Interviewer: The target is a bacterial phosphohydrolase: MTVIGYTRLDNLTLEQWELTNQSVEEVGNGLVDRICKTLLGLQEHIMGSQVNRLEHCLQTATRAFRDGADEETVVCALLHDIGDDLAPYNHGELAAAILRPYVSPENVWMIENHRIFLGYHYFHFMGLDRNERDQFKDHPAFERTVIFCDRWDQVSFDPDYDTMPLSDFRPMLESIFSRQPWA

The starting minibinder is: MSVREERILSLEGSVRFFRRIVKYLGDEELREAAEEYAEYLEEKLENVDELSEEELREIYEEAREVKKRFNRLYAIQLRRFIAVELRERRRR

Computed backbone of the complex, before any changes:
């Protein structure tokens, strides 16, 4: 039995693989804490809006929660802009990637494409087609994405809204991310 | 992480927010206020082990509200700047 770790994959022993796999599982155990730290980092962005990006995410999730959205949808709302720090040009894809192992395909699609649907409210200021979302009219997630963007996301720049703190969402995050990935 | 740890991390982020927004505020008194609040938070964080859970929560909640006030003030300034820029463009 070797005591030296591997330097290439093509000569792994079962024992070396088992140690590596255990380490991967431990990385998964810290996921909620890293998500929360990433969300907290969003508060540092200087924005043209009256609330910072963390407050925007919290407000979107709070509005979804108070509208009676299920726990999975609320967590998706909370995370929808989490990609702004690391993926400023494709933030929906990063948020969707984080969520994909744990939430429904319809919710993943919603988060991945939310910018196109938000564009209904501002694309015309950029000389773009505000109705770009209509290409997806027949998609099973179309209506939920319209509702998400219209009722919860685009309205979440109100500094006077009674927005729940991050700590209120932690049990929901634990619930969603304790699921078996890819189940 | 605990709620306490989360609040400490949030306050650390708040310090960085106030240090950053200073360069975007046009009013000297607002810049001084932002710098003073950042210093206040830094002092509390330096002595955080001496803060009770209630004291930390109160500081956390205050910082959250103060950030909203500064975001609003900055957004008002941005709108004014854009309007002045548009008027200058029309004169050209």
């Amino acid at each position: 039995m070797t005591v030296i770790g591997y330097t290439r994959l093509d000569n792994l022993t079962l024992e070396q693989w088992e140690l590596t796999n255990q380490s991967v599982e431990e990385v998964g155990n810290g996921l909620v804490d890293r998500i929360c730290k990433t969300l907290l980092g969003l508060q540092e962005h200087i924005m043209g809006s009256q609330v910072n990006r963390l407050e925007h995410c919290l407000q979107t999730a709070t509005r979804a929660f108070r509208d009676g959205a299920d726990e999975e949808t609320v967590v998706c709302a909370l995370l929808h802009d989490i990609g702004d720090d690391l993926a400023p040009y494709n933030h929906g894809e990063l948020a969707a990637a984080i969520l994909r192992p744990y939430v429904s395909p319809e919710n993943v699609w919603m988060i991945e494409n939310h910018r196109i649907f938000l564009g209904y409210h501002y694309f015309h200021f950029m000389g773009l087609d505000r109705n770009e979302r209509d290409q997806f009219k027949d998609h099973p997630a179309f209506e939920r994405t319209v509702i998400f963007c219209d009722r919860w996301d685009q309205v979440s720049f109100d500094p006077d809204y009674d927005t729940m703190p991050l700590s209120d969402f932690r049990p929901m995050l634990e619930s969603i991310f304790s699921r078996q990935p890819w189940a | 992480m605990s709620v306490r740890e989360e609040r400490i991390l949030s306050l650390e982020g708040s310090v960085r927010f106030f240090r950053r927004i200073v360069k975007y505020l046009g009013d000297e008194e607002l810049r001084e206020a932002a710098e003073e609040y950042a210093e206040y938070l830094e002092e509390k964080l330096e002595n955080v082990d001496e803060l009770s859970e209630e004291e930390l929560r109160e500081i956390y909640e205050e910082a959250r509200e103060v950030k909203k006030r500064f975001n609003r003030l900055y957004a008002i300034q941005l709108r004014r700047f854009i309007a002045v820029e548009l008027r200058e463009r029309r004169r050209r």

Structures and binding outcomes alike are computed here, not measured.

Any predicted binding penalty from F17H+N71G?

Designer: Yes, a large one. In the template, our best design so far, F17 rests against the target's I46, and N71 against its Q50 and V51. The mutant has no reliable bound structure. Histidine is less hydrophobic and glycine can loosen a helix, so either could be responsible.

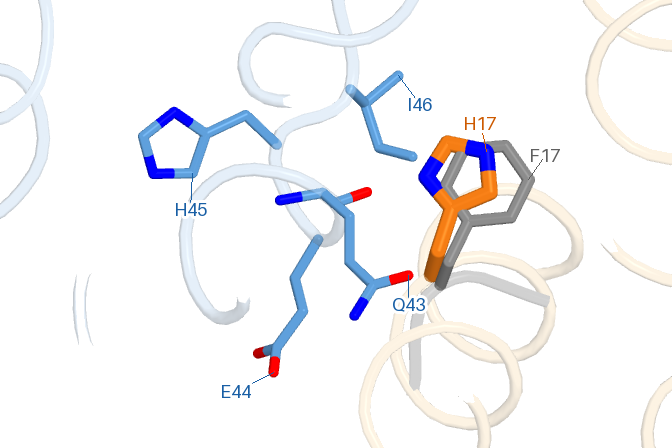
F17H overlaid on the template's pose near target Q43 to I46, with the old side chain gray, the new one orange and the target's residues blue. In every panel, a dashed line is a polar contact in that particular model; the text follows the consensus of the predictions, so the two can differ.

Interviewer: If the binder carried F17M+K68L, would binding get stronger?

Designer: No, it is predicted to weaken sharply, with no dependable placement. Methionine stays hydrophobic but lacks the ring that meets target I46, while leucine removes a positive charge beside target E55. Either loss might matter.

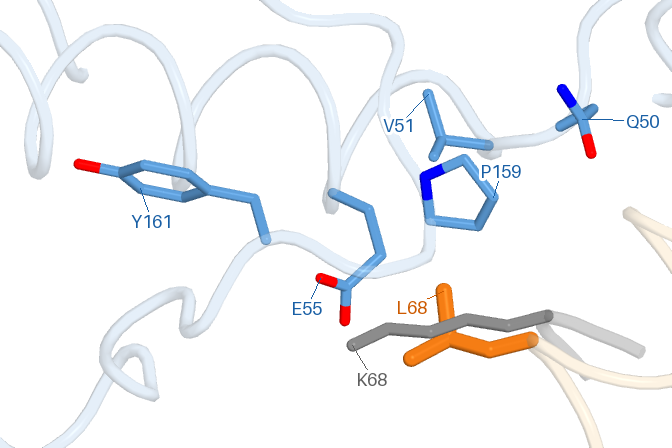
K68L beside target Q50, E55 and P159.

Interviewer: How does F17A+K68E stack up against the template?

Designer: Far behind in the predictions, and its position is uncertain. Alanine probably cannot reach target I46 as F17 does, and glutamate may repel target E55.

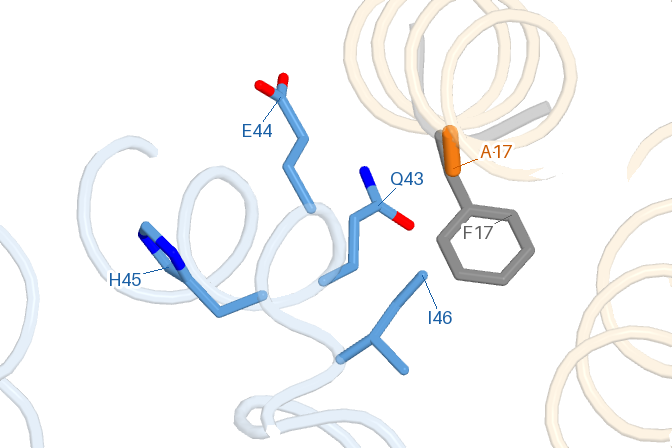
F17A with target E44 and I46.

Interviewer: Does R20K+I21L strengthen the binder's hold?

Designer: Yes, modelled binding improves, and this becomes the template. Both positions still touch target I46. K20 keeps the hydrogen bond to target E44's backbone, though arginine's salt bridge goes. Elsewhere, binder K68 gains contact with target P159, while binder M1 and R64 lose some contacts. The pair may fit better around I46, but the contacts don't clearly explain the gain.

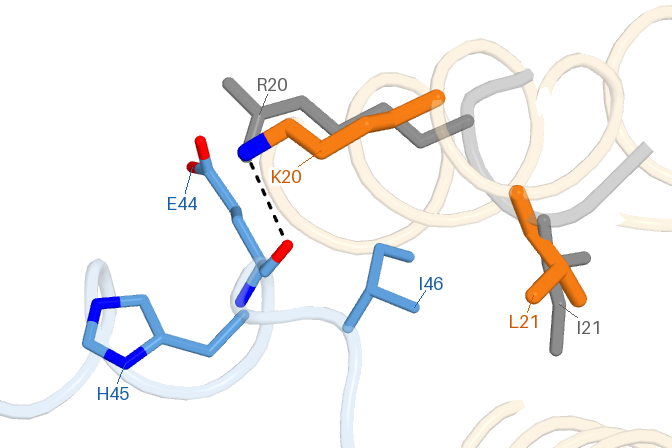
R20K+I21L alongside target E44, H45 and I46.

Interviewer: I only have budget for mutants that improve binding. Does E6D+R16H qualify?

Designer: It doesn't; predicted binding falls steeply, leaving no convincing pose. Binder E6 lies against target L166 and S167, hydrogen-bonding to the latter's backbone, and binder R16 forms a salt bridge with target E44. Aspartate may be too short for the first job, and the mostly neutral histidine unsuited to the second.

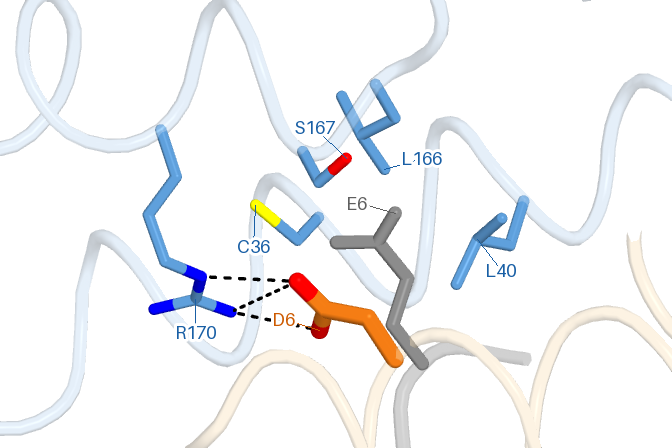
E6D near target L166, S167 and R170.

Interviewer: Any binding penalty from K20N+N71F?

Designer: Yes, a heavy predicted one, and the new contacts are unresolved. Asparagine may fall short of target E44 and I46, which K20 reaches. Phenylalanine may crowd the target loop around Q50, where binder N71 sits.

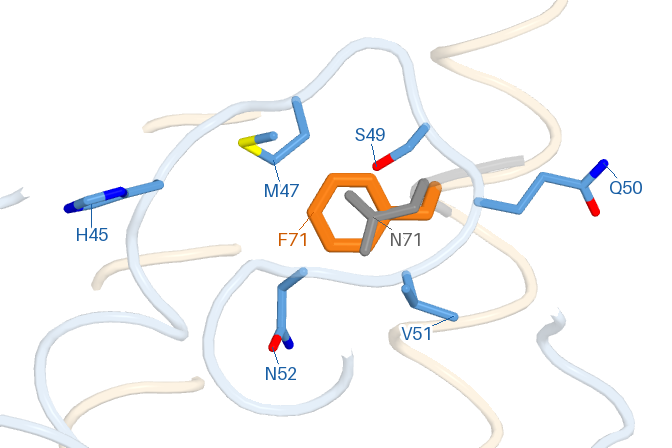
N71F overlaid on the template's pose near target S49, Q50 and V51.

Interviewer: If the binder carried K67L, would it bind more strongly?

Designer: No, it is expected to bind more weakly. Leucine still touches target Q43 but cannot make lysine's hydrogen bond, suggesting that nonpolar contact is a poor substitute here. Binder A75 gains contact with target Q50, but binder N71 and K68 lose theirs with target Q50 and P159, respectively.

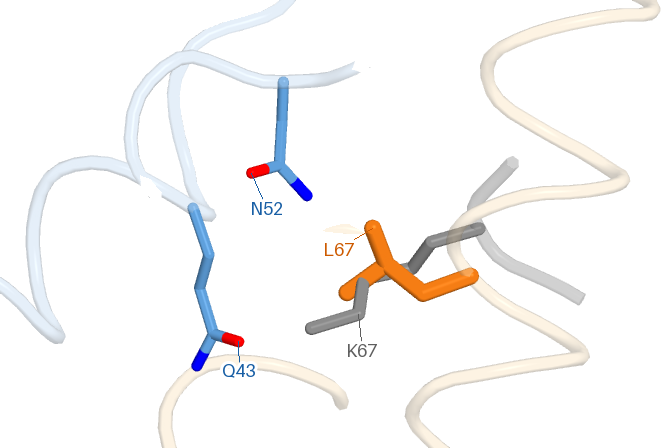
K67L beside target Q43 and N52.

Interviewer: How does E6R compare with the template?

Designer: It falls far behind in computed binding, with no trustworthy pose. Arginine reverses the charge and adds bulk beside target L166 and S167. It probably forfeits glutamate's hydrogen bond and may be repelled by nearby target R170.

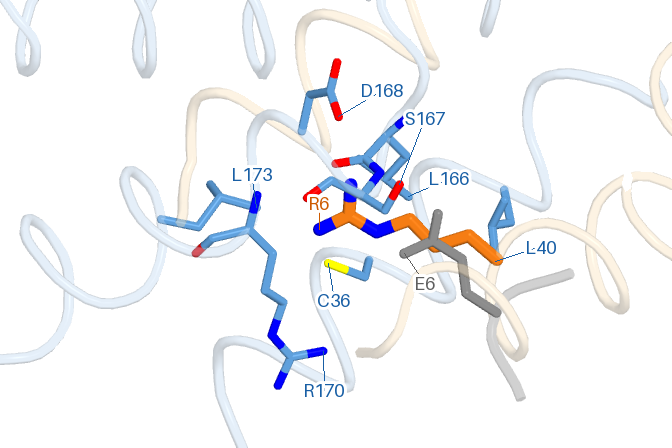
E6R overlaid on the template's pose near target L166, S167 and R170.

Interviewer: Does A75L strengthen the hold on the target?

Designer: Yes, predicted binding strengthens, and L75 joins the template. Alanine, on the binder's third helix, only grazes target G48, whereas leucine lies across G48, S49 and Q50. The larger hydrophobic side chain probably covers loop surface that alanine leaves open. Binder N71 also trades its contact with target Q50 for a hydrogen bond to target S49's backbone.

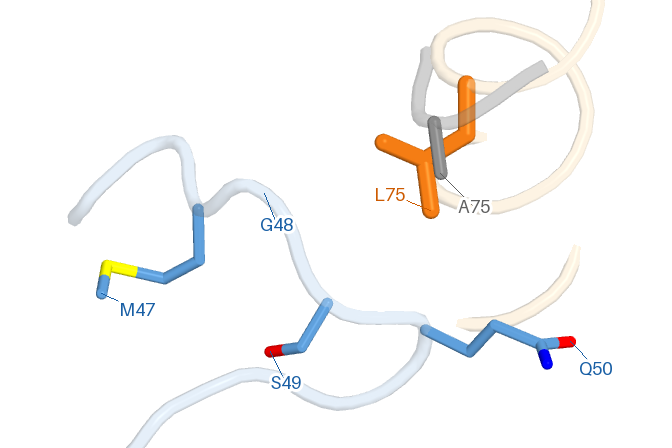
A75L with target G48, S49 and Q50.

Interviewer: Does K68L+L75H earn a place in my budget?

Designer: It doesn't; modelled binding drops a long way. L68 still touches target P159 but loses the salt bridge to target E55. H75 hydrogen-bonds to target G48's backbone and touches Q50, yet covers less of that loop, and binder N71 loses its backbone bond. These losses seem to outweigh the gains, including a salt bridge from binder R72 to target D160.

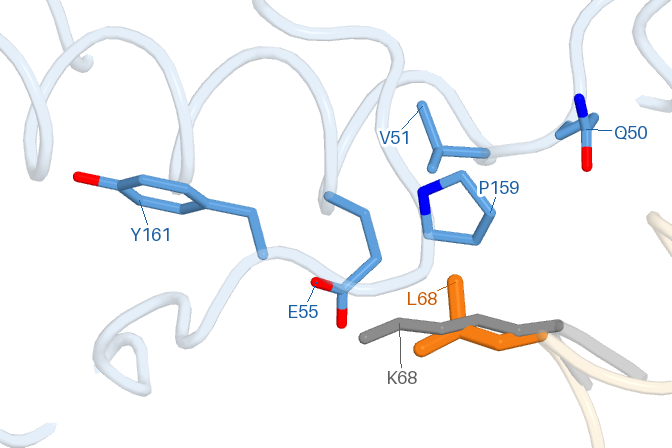
K68L near target E55, P159 and Y161.

Interviewer: Is there a binding penalty for S14K+F17N?

Designer: Yes, a severe one is predicted, without a credible bound arrangement. Binder S14 just brushes target Q43, and lysine may not fit there. Asparagine removes the ring lying against target E44 and I46. Every F17 replacement so far fares badly, though always alongside another mutation.

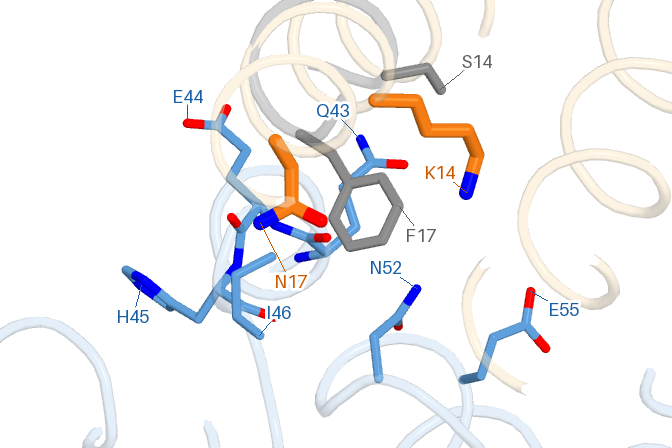
S14K+F17N overlaid on the template's pose near target Q43, E44 and I46.

Interviewer: With N71A+L75G, would binding get stronger?

Designer: No, the prediction is much weaker binding and no settled pose. Alanine cannot make N71's hydrogen bond to target S49, and glycine gives up leucine's coverage of target G48 to Q50. Glycine may also destabilize the binder's helix.

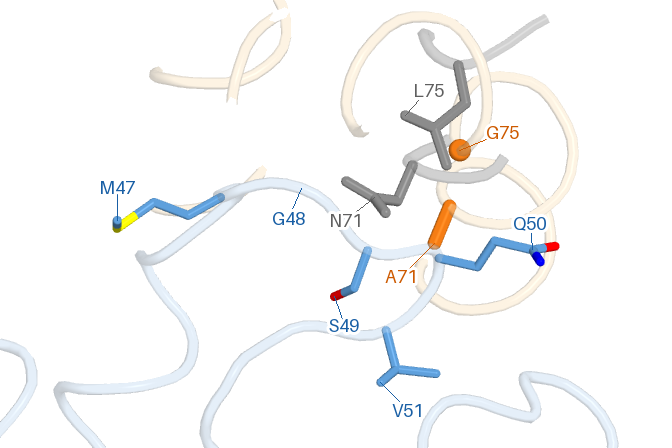
N71A+L75G beside target M47 to V51.

Interviewer: How does E6H stack up against the template?

Designer: Far behind on predicted binding. Histidine still touches target L166 and S167, but the hydrogen bond to S167's backbone disappears, as does binder N71's bond to target S49. Contact alone seems insufficient at position 6, where glutamate's charged carboxylate probably suits the backbone better.

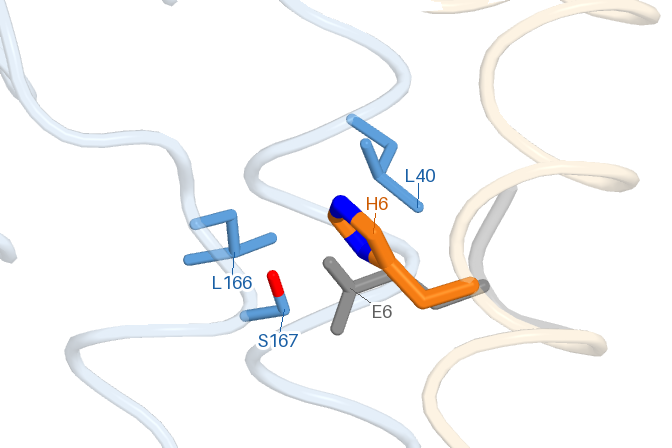
E6H with target L40, L166 and S167.

Interviewer: Does S10Y+N71Q tighten the binder's grip?

Designer: Yes, computed binding improves, and both mutations enter the template. Y10 keeps the backbone hydrogen bond to target Q43 and now nestles against target L40, Q43 and L54. The longer Q71 bonds to the backbones of both target M47 and S49 and touches Q50. Binder S14 also gains a hydrogen bond to target Q43. Added hydrophobic contact and longer polar reach could each help, so neither mutation gets sole credit.

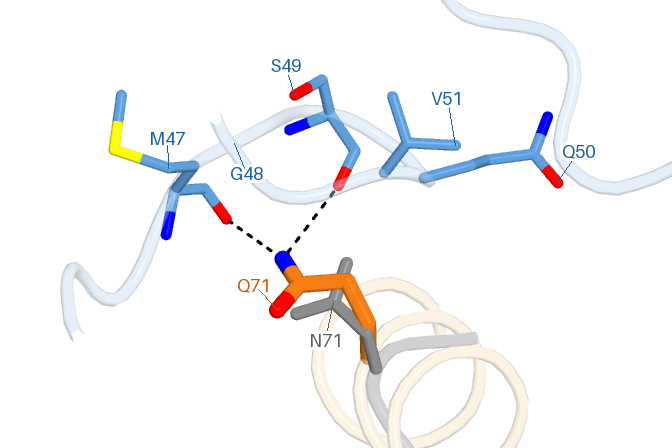
N71Q near target M47, S49 and Q50.

Interviewer: Does K67E+E88G qualify for my budget?

Designer: It doesn't; expected binding goes down. E67 hydrogen-bonds to target N52 as well as Q43, but binder R64 loses its packing against target E55 and its bond to target T163's backbone. Binder position 88 has no lasting target contact before or after. The charge reversal or a glycine in the helix could be responsible.

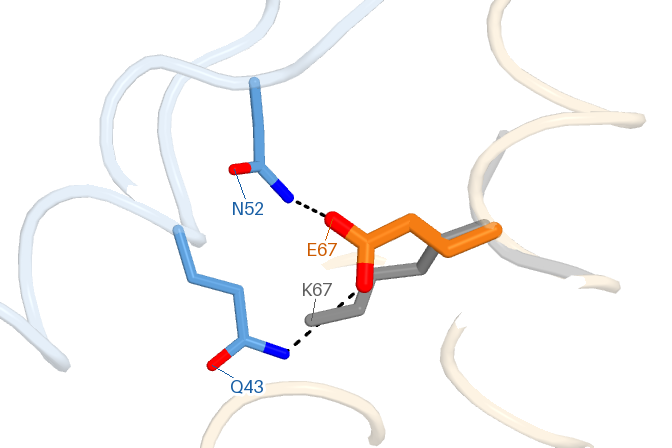
K67E beside target Q43 and N52.

Interviewer: Which design comes out best overall?

Designer: The one carrying S10Y+R20K+I21L+N71Q+A75L. It is predicted to bind far better than the start, with a confidently modelled interface: MSVREERILYLEGSVRFFRKLVKYLGDEELREAAEEYAEYLEEKLENVDELSEEELREIYEEAREVKKRFQRLYLIQLRRFIAVELRERRRR

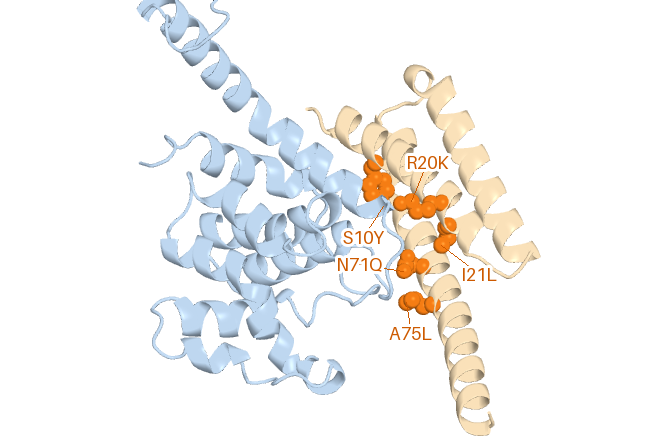
The final complex, with the target pale blue, the binder pale orange and side chains that differ from the start as orange spheres.

Interviewer: What does this target want from a binder?

Designer: The predictions favor hydrophobic coverage of the target's H45 to N52 loop, flanked by well-placed polar contacts. On the binder's first helix, F17, K20, L21 and Y24 surround target I46, and aromatic Y10 covers target L40 and L54. Position 6 does best as glutamate, bonding to target S167's backbone, while positive R16 pairs with target E44.

On the third helix, they favor leucine at 75 against the loop, a long amide at 71 for its backbone, lysine at 67 for target Q43, and positive residues at 64 and 68 beside target E55.

Single mutations argue most directly against arginine or histidine at 6 and leucine at 67. Paired mutations suggest, less certainly, keeping the ring at 17 and the positive charge at 68, and avoiding glycine in the third helix.